# Shaping an antibody against a helix-turn-helix protein

The target is a helix-turn-helix domain-containing protein from Morganellaceae, possibly a single domain of it.

Target sequence: MNIGRALDICLERRRMSKSELARLSTLSKSYLTRLTNNERVPNLETLEKICHALNVPLSIFIFLSSDNSEIENISQSLKDKMDGILQELLEEDDEIQLPK

The binder is an antibody Fv with heavy (HC) and light (LC) variable domains.

Starting design: VH: EVQLVESGGGLVQPGGSLRLSCAASGFTLSDYLMHWVRQAPGKGLEWVASIMARFSSTSYADSVKGRFTISADTSKNTAYLQMNSLRAEDTAVYYCARDGADYENDDDDQDYIAYWGQGTLVTVSS VL: DIQMTQSPSSLSASVGDRVTITCRASQSIDDDLAWYQQKPGKAPKLLIYSASSLQSGVPSRFSGSRSGTDFTLTISSLQPEDFATYYCQQRYGRPRTFGQGTKVEIK

In silico complex, binder last:
């Protein structure tokens, strides 16, 4: 599981800095940096805070964090469909106002 | 009981190489962020490199990038610092160190270096 | 890099004195600061974490405080075993940087 990759992808798609995520999730920037560097793994409650602040469903975040070996047995056609769904869901989140 | 034992220090000529070892006991090394911190004679502490072996995550100070490589052998519960192209300014006592909490703990209060070895001296001199 | 500036670089004090050492960060670092004690020939020892929290086993005469980007280590009544060099370290940013140290000499 690669939490750092998933977090980097979500931050880029949301055009959100680690500082902004820290403010929105009430986590420290230093903790988020450890996550992006793959030095820590959050518990479920903390992961839910992060996903809420990113406006990304937890299930999508977990999928993004999956290693290649974890998804290796899924057909390429299914992976392509899932990527398409992810892109649509992330783009549609532009209709949802981020909390201030 | 947590113990960190460094070895591999010695006298080496400029341009030479050494490999430092940090044998860990009382914990599983791959579960913790491990560090090398050095101290030149009569000088302050300087962070050199870190490794989280479970995730193959490494980082280096700018002063050693490209010359030093941090690694770990989880079967031996040992971290290493391969030092190449050594310079006189690399002369220091090198400490192995560990953060207070493992990779699963989200208690920020334990993300400080809490355990240190006794150090091993590296002298780079003609 | 976040610079940590300690003052003074050294001081001399008598047993029983109140000693203060300061560390200034070059930017805001929240409470992400630790204090270490190092005796000659020994590895550093963690005293204070999160700016003001006392590490287990550390005598209560040690305390830490913060005012903005200025951090203070205080020894309320200096003891002979407190002869050492003291370092601050920030963990807010990467790399985790140390102050240059403050040597405390006991008369």
């Amino acid at each position: 599981m690669n939490i750092g990759r998933a977090l980097d992808i979500c931050l880029e798609r949301r055009r959100m800095s680690k500082s902004e995520l820290a403010r929105l999730s009430t986590l420290s920037k230093s903790y988020l940096t450890r996550l992006t560097n793959n030095e820590r793994v959050p518990n479920l409650e903390t992961l839910e805070k992060i996903c809420h602040a990113l406006n990304v469903p937890l299930s999508i975040f977990i999928f993004l964090s999956s290693d290649n070996s974890e998804i290796e047995n899924i057909s390429q056609s299914l992976k392509d469909k899932m990527d398409g769904i992810l892109q649509e869901l992330l783009e549609e989140d532009d209709e949802i106002q981020l909390p201030k | 009981e947590v113990q960190l034992v460094e070895s591999g220090g010695g006298l080496v000529q400029p341009g030479g190489s050494l490999r430092l070892s940090c044998a860990a006991s009382g914990f599983t090394l791959s579960d913790y962020l491990m560090h090398w911190v050095r101290q030149a004679p009569g000088k302050g502490l300087e962070w050199v490199a870190s490794i989280m072996a479970r995730f193959s995550s490494t980082s280096y100070a700018d002063s050693v990038k490209g010359r030093f490589t941090i690694s770990a052998d989880t079967s031996k519960n040992t971290a290493y610092l391969q030092m190449n192209s050594l310079r006189a300014e690399d002369t220091a006592v090198y400490y192995c160190a560990r953060d207070g909490a493992d990779y699963e703990n989200d208690d920020d209060d334990q993300d400080y270096i809490a355990y240190w070895g006794q150090g091993t001296l590296v002298t780079v001199s003609s | 890099d976040i610079q940590m500036t300690q003052s003074p670089s050294s001081l001399s004090a008598s047993v029983g004195d109140r000693v203060t050492i300061t560390c200034r960060a070059s930017q805001s670092i929240d409470d992400d600061l630790a204090w270490y004690q190092q005796k000659p020939g020994k590895a550093p020892k963690l005293l204070i974490y999160s700016a003001s929290s006392l590490q287990s086993g550390v005598p209560s005469r040690f305390s830490g405080s913060r005012s903005g980007t200025d951090f203070t280590l205080t020894i309320s009544s200096l003891q002979p075993e407190d002869f050492a060099t003291y370092y601050c370290q920030q963990r807010y940013g990467r790399p985790r940087t140390f102050g240059q140290g403050t040597k405390v000499e006991i008369k």

The site spans the target's helical residues Lys29, Ser30, Tyr31, Thr33, Arg34 and Asn37, and its loop residues Met1, Ser28, Asn38, Glu39, Arg40 and Val41. Numbering runs sequentially along each chain, without an antibody scheme. Binder residues are marked HC or LC; unmarked ones belong to the target.

All structures and binding effects here come from computation, not experiment. Each round mutates the parent, the best design so far.

## The charged patch and its rim

Round 1. Does HC Phe55 to Ile with HC Asp111 to Arg improve affinity?

Prediction: No, affinity drops. In the parent, HC Phe55 in CDR2 rests against Asn38, Glu39 and Val41, while HC Asp111 in CDR3 forms salt bridges with Arg34 and Arg40. The variant cannot be placed reliably. A positive charge facing two arginines is a likely cause, though losing the ring may contribute.

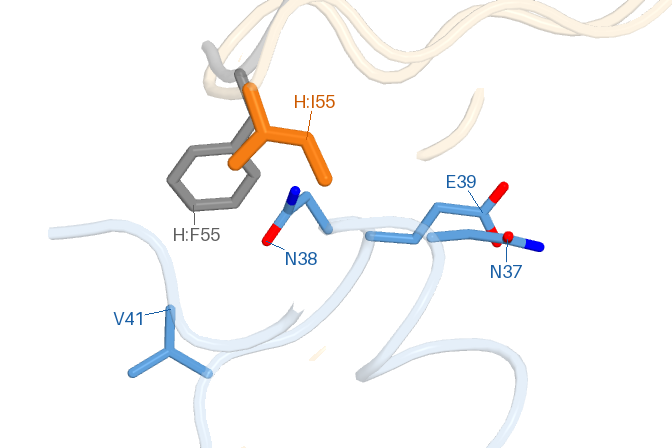
HC Phe55 to Ile on the parent's pose, with the old side chain gray, the new one orange, and target Asn37, Asn38, Glu39 and Val41 blue. In every panel, a dashed line is a polar contact in that particular model; the text goes by what most predictions agree on, which may be fewer bonds.

Round 2. Can I order HC Asp108 to Trp with LC Arg91 to Gln without losing binding?

Prediction: Yes, binding should hold steady. The pose shifts, and HC position 108 trades a hydrogen bond to Ser28 for packing on Tyr31 and a backbone hydrogen bond to Arg40. LC Gln91 removes a positive charge near Arg34 but finds no lasting contact. Gains and losses may cancel, and the parent stays.

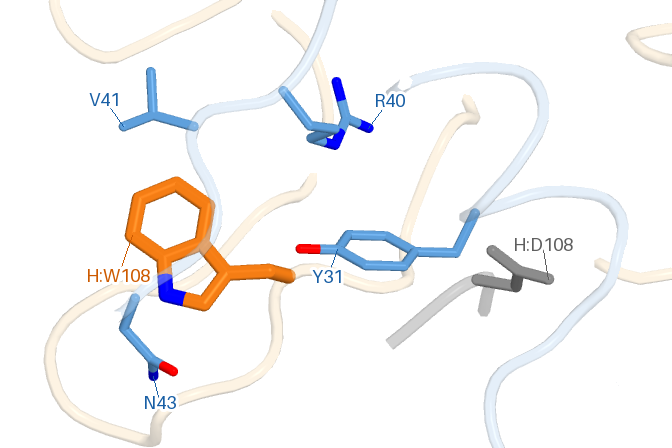
HC Asp108 to Trp, with the parent laid onto the new pose, near Tyr31, Arg40, Val41 and Asn43.

Round 3. How does HC Met52 to Lys with HC Ala101 to Asp compare with the parent?

Prediction: It falls short. HC Met52 lies against Glu39 in the parent, and HC Ala101 grazes Arg40. The new charges look complementary to those neighbors, yet no dependable pose emerges, so contacts cannot assign the blame.

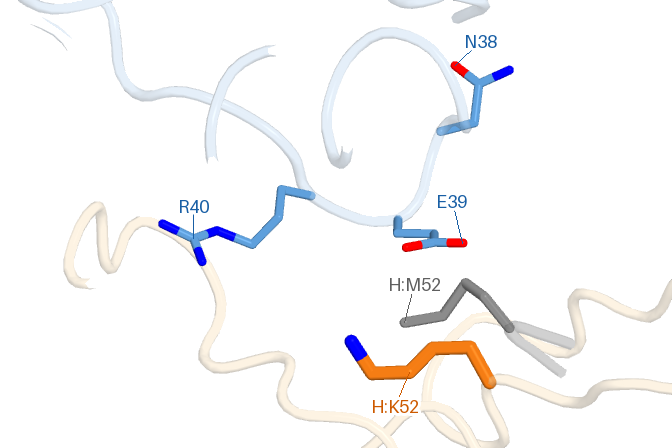
HC Met52 to Lys beside Asn38, Glu39 and Arg40.

Round 4. Could you tell me whether HC Ala101 to Tyr with LC Arg94 to Lys improves affinity?

Prediction: No, affinity falls. A large ring replaces the small side chain by Arg40, and lysine replaces an arginine paired with Glu39. The variant's placement is uncertain; crowding at HC position 101 is one possibility.

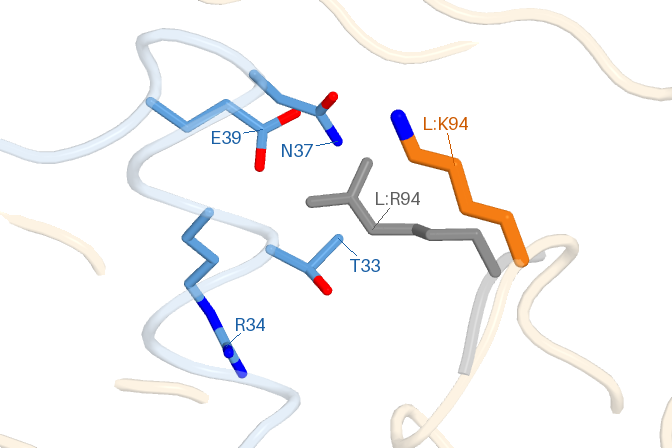
LC Arg94 to Lys on the parent's pose, near Thr33, Arg34, Asn37 and Glu39.

## The loop from Asn38 to Val41

Round 5. Can I order HC Asp99 to Glu with HC Tyr103 to Ile without weakening binding?

Prediction: Yes, binding should improve. HC Glu99 keeps the salt bridge to Arg40 with a longer reach. HC Ile103 keeps both the packing on Val41 and the backbone-to-backbone hydrogen bond with it, and HC Met52 now also touches Arg40. The same interactions may simply fit better, though neither mutation can take sole credit. Both carry forward.

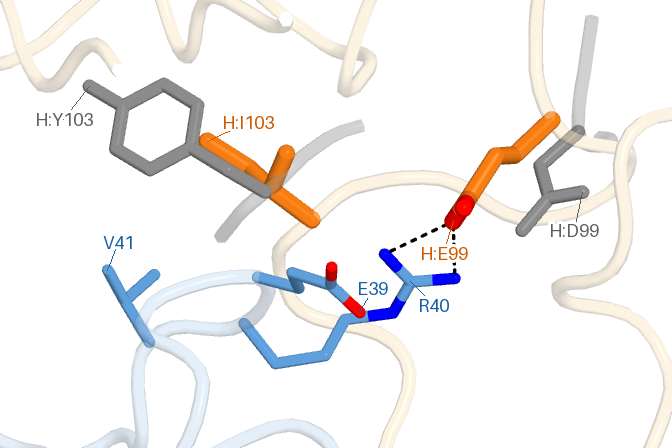
HC Tyr103 to Ile and HC Asp99 to Glu, with Glu39, Arg40 and Val41.

Round 6. How does HC Leu33 to Tyr with HC Asp108 to Pro measure up?

Prediction: It trails the parent. HC Leu33 in CDR1 sits against Glu39, and HC Asp108 hydrogen-bonds to Ser28. Tyrosine adds bulk and proline cannot make that side-chain bond, but without a trustworthy pose the cause stays open.

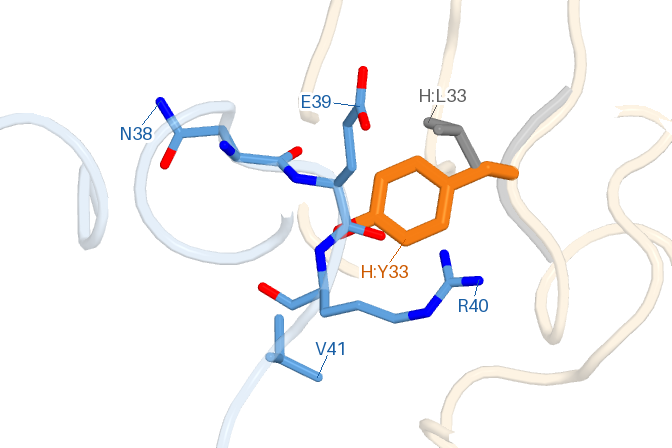
HC Leu33 to Tyr on the parent's pose, beside Asn38, Glu39, Arg40 and Val41.

Round 7. Does HC Met52 to Asn improve affinity?

Prediction: No, affinity drops. Methionine covers Glu39, Arg40 and Val41, whereas asparagine offers only a hydrogen bond to the Asn38 backbone. The LC Asp30 salt bridge to Lys29 and the LC Arg91 hydrogen bond to Ser30 also disappear. Flexible, nonpolar packing seems worth more here than a polar bond.

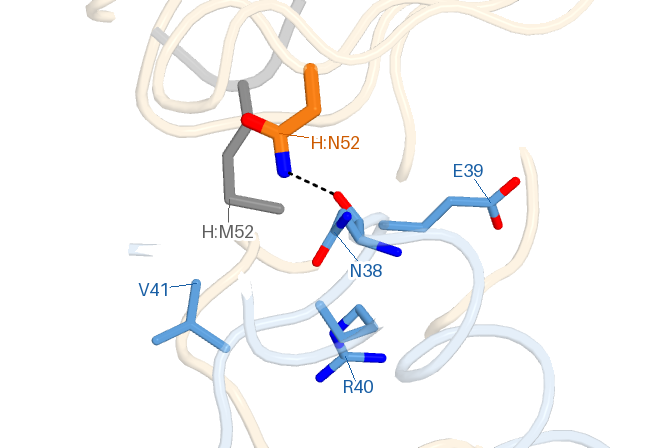
HC Met52 to Asn alongside Asn38, Glu39, Arg40 and Val41.

Round 8. Can I order HC Leu33 to Tyr with HC Asn105 to Ser and keep binding?

Prediction: No, binding likely drops. The pose shifts, with HC Tyr33 against Arg34 and Arg40 instead of Glu39. HC Ser105 loses the asparagine's faint touch on Tyr31 and Arg40. New contacts form elsewhere, but HC Met52 leaves Glu39 and Arg40, and HC Phe55 leaves Val41, which may explain the cost.

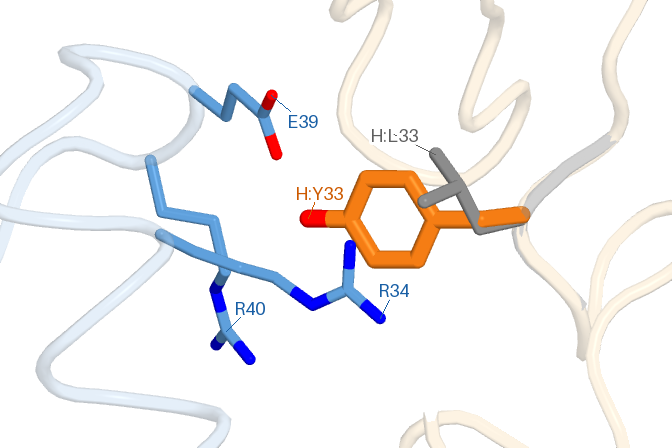
HC Leu33 to Tyr, with the parent laid onto the new pose, near Arg34, Glu39 and Arg40.

Round 9. How does LC Arg94 to Lys compare with the parent?

Prediction: It matches the parent closely. In this parent the CDR3 arginine packs on Asn37 and hydrogen-bonds to its backbone; lysine retains just the packing. That tolerance points to HC Ala101 to Tyr as the likelier problem in round 4, although the parent differs. The arginine stays.

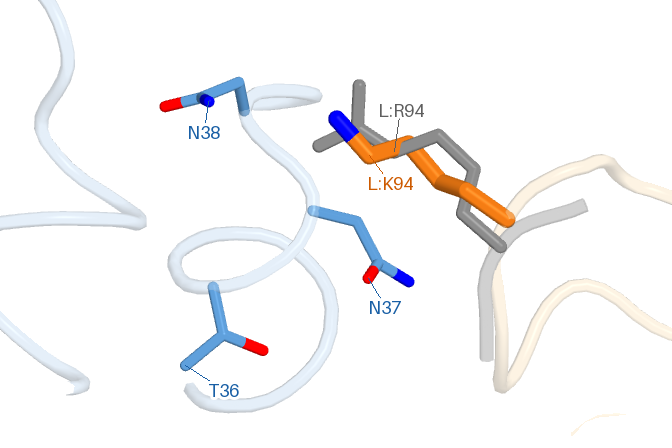
LC Arg94 to Lys near Thr36, Asn37 and Asn38.

Round 10. I'd like to know whether HC Glu104 to Tyr improves affinity.

Prediction: Yes, affinity improves. Glutamate only brushes Val41, while tyrosine packs against it. An aromatic ring plausibly suits this nonpolar side chain better than a carboxylate does. This mutation joins the parent.

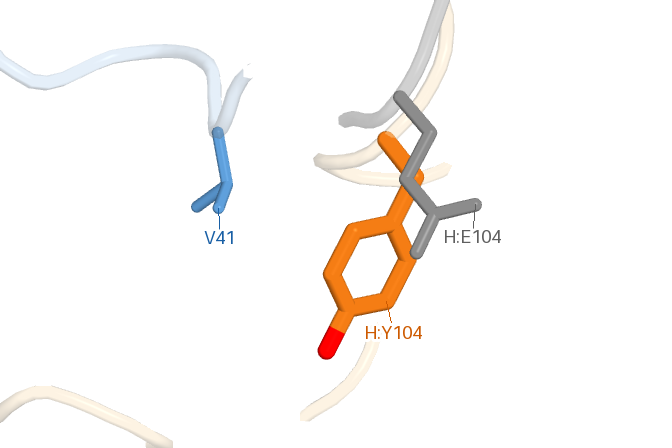
HC Glu104 to Tyr next to Val41.

## The CDR3 loops of both chains

Round 11. Can I order HC Asp111 to Arg with LC Arg91 to Lys without losing binding?

Prediction: No, binding likely drops sharply. The parent's HC Asp111 bridges Arg34 and Arg40, while LC Arg91 touches Arg34 and hydrogen-bonds to Ser30. No credible pose remains. As in round 1, charge reversal at HC position 111 is the natural suspect, though it is not tested alone.

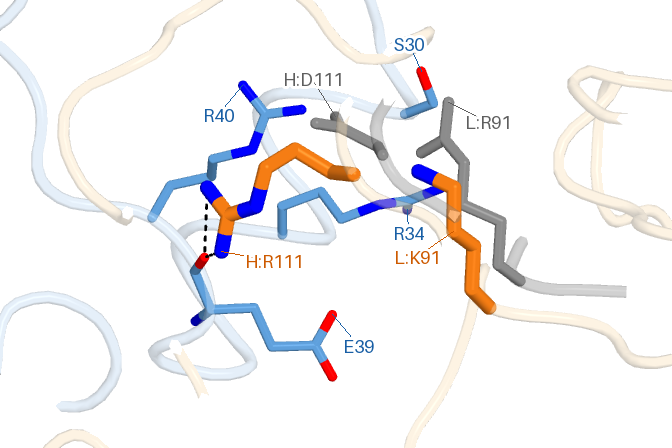
LC Arg91 to Lys and HC Asp111 to Arg, with Ser30, Arg34, Glu39 and Arg40.

Round 12. How does HC Asp102 to Phe with HC Ile103 to Lys compare with the parent?

Prediction: It falls far short. HC position 102 only skims Arg40 either way, but HC Lys103 loses the packing and backbone bond to Val41. The pose shifts and the HC Glu99 salt bridge to Arg40 breaks. New CDR2 contacts, from HC Arg54 to Val41 and HC Phe55 to Asn38, apparently cannot compensate.

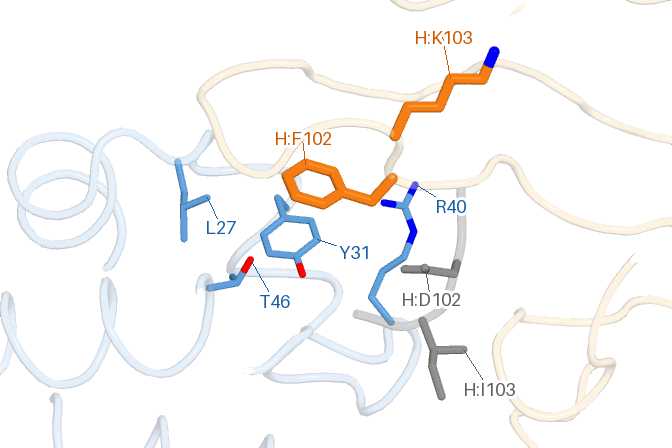
HC Ile103 to Lys and HC Asp102 to Phe, with the parent laid onto the new pose, near Leu27, Tyr31, Arg40 and Thr46.

Round 13. Does HC Asp108 to Pro with LC Arg91 to Asn improve affinity?

Prediction: Yes, affinity rises. Both positions give up hydrogen bonds, to Ser28 and Ser30 respectively, and keep only glancing contact. HC Met52 also loses Glu39 and Arg40, but HC Asn105 gains a backbone hydrogen bond to Arg40. Proline may stiffen the loop, and asparagine removes a positive charge beside Arg34, although LC Arg94 now approaches it. The contacts explain the gain only partly, and both mutations carry forward.

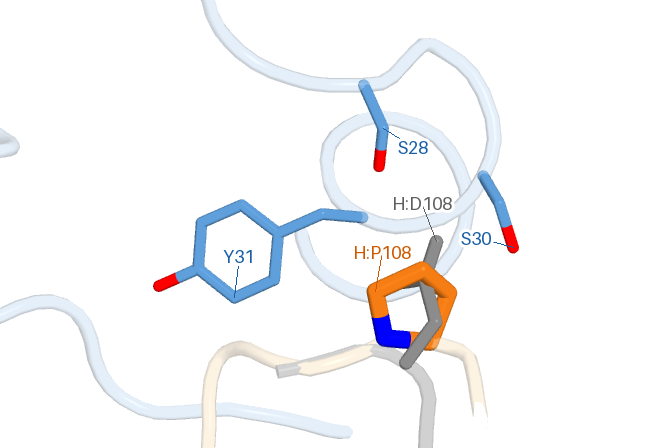
HC Asp108 to Pro near Ser28, Ser30 and Tyr31.

Round 14. Can I order HC Asp106 to Trp with LC Arg94 to Trp and keep binding?

Prediction: No, binding likely drops steeply. In the parent, HC Asp106 lies against Tyr31 and LC Arg94 pairs with Glu39. The variant has no convincing pose. Two bulky rings may not fit, and tryptophan cannot supply the salt bridge.

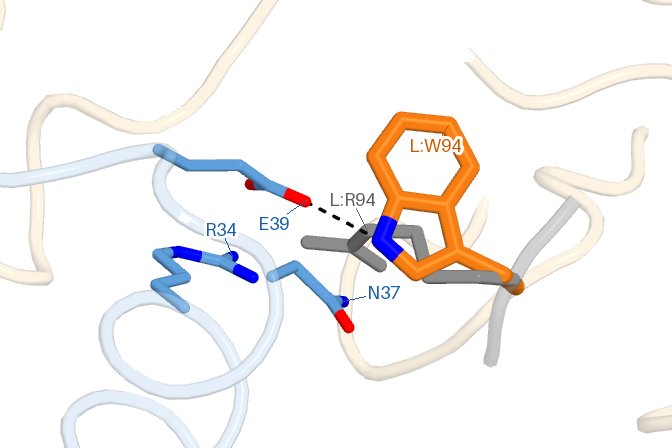
LC Arg94 to Trp near Arg34, Asn37 and Glu39.

## Heavy-chain positions around Glu39 and Arg40

Round 15. How does HC Leu33 to Tyr with HC Arg54 to Phe measure up?

Prediction: It falls short of the parent. HC Tyr33 packs on Glu39 as leucine does, HC Phe54 reaches Val41 where arginine has no lasting contact, and HC Met52 picks up Asn38. These added contacts do not explain the decline.

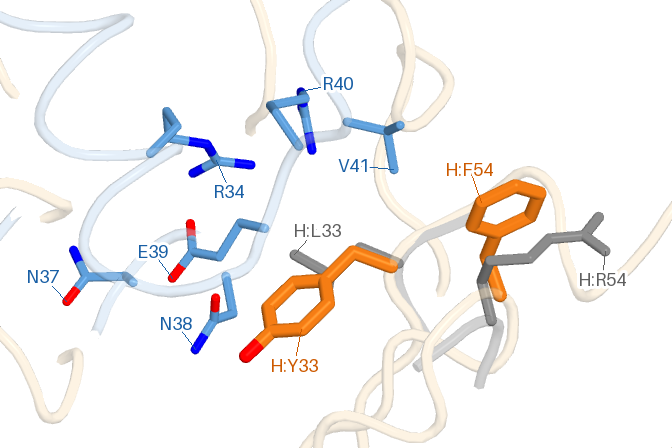
HC Leu33 to Tyr and HC Arg54 to Phe, with Arg34, Asn37, Asn38, Glu39, Arg40 and Val41.

Round 16. Could you tell me whether HC Asp102 to Trp improves affinity?

Prediction: No, affinity drops. Either side chain hardly reaches Arg40, yet the HC Glu99 salt bridge to Arg40 is lost, as in round 12. LC Tyr92 gains packing on Lys29, and LC Arg94 on Asn37. The aspartate may help indirectly, through loop shape or negative charge.

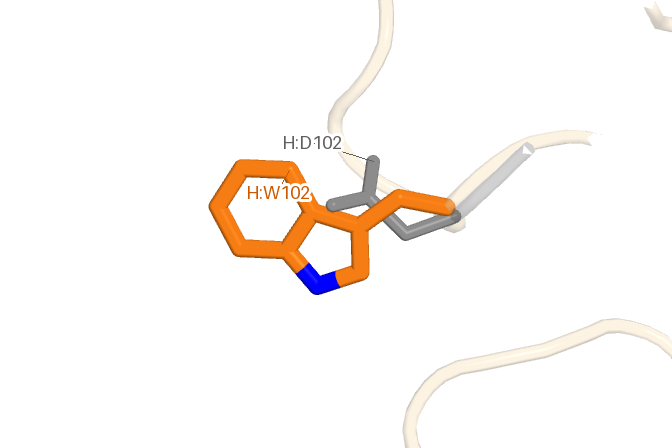
HC Asp102 to Trp, with no target residue close enough to draw.

Round 17. Can I order HC Leu33 to Tyr with HC Phe55 to Leu without losing binding?

Prediction: No, binding likely weakens. HC Tyr33 keeps the contact with Glu39, but HC Leu55 merely grazes the loop, whereas phenylalanine packs on Met1 and Val41. HC Met52 also loses Val41. Reduced nonpolar cover may outweigh new LC contacts with Lys29 and Thr33.

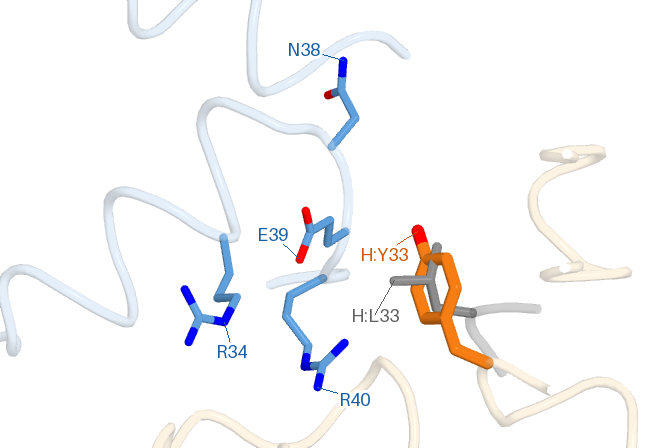
HC Leu33 to Tyr near Arg34, Asn38, Glu39 and Arg40.

## What the target wants

The best design comes from round 13. It carries HC Asp99 to Glu, HC Tyr103 to Ile, HC Glu104 to Tyr, HC Asp108 to Pro and LC Arg91 to Asn. Its predicted binding is far better than the starting design's, with moderate confidence in the modelled interface.

Final design: VH: EVQLVESGGGLVQPGGSLRLSCAASGFTLSDYLMHWVRQAPGKGLEWVASIMARFSSTSYADSVKGRFTISADTSKNTAYLQMNSLRAEDTAVYYCAREGADIYNDDPDQDYIAYWGQGTLVTVSS VL: DIQMTQSPSSLSASVGDRVTITCRASQSIDDDLAWYQQKPGKAPKLLIYSASSLQSGVPSRFSGSRSGTDFTLTISSLQPEDFATYYCQQNYGRPRTFGQGTKVEIK

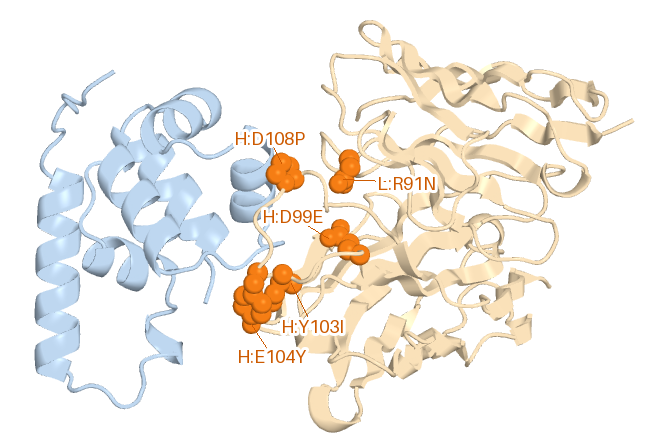
The final complex, with the target pale blue, the binder pale orange, and side chains that differ from the start as orange spheres.

The predictions favor acidic partners for the target's arginines: HC Glu99 for Arg40, and HC Asp111 for both Arg34 and Arg40. Around Val41 they favor nonpolar and aromatic side chains, namely HC Met52, HC Phe55, HC Ile103 and HC Tyr104, of which only the tyrosine shows a gain on its own. Backbone hydrogen bonds from HC Ile103 to Val41 and HC Asn105 to Arg40 help hold this loop.

Glu39 pairs with LC Arg94 and LC Arg96, although both also lie near the like-charged Arg34. The predictions favor neutral LC Asn91 together with HC Pro108 at the helix.

They disfavor asparagine at HC position 52 and tryptophan at HC position 102, each costly alone. With less certainty, since these occur only in pairs, they argue against arginine at HC position 111, lysine at HC position 103, tyrosine at HC position 33, and replacing HC Ala101 or HC Phe55.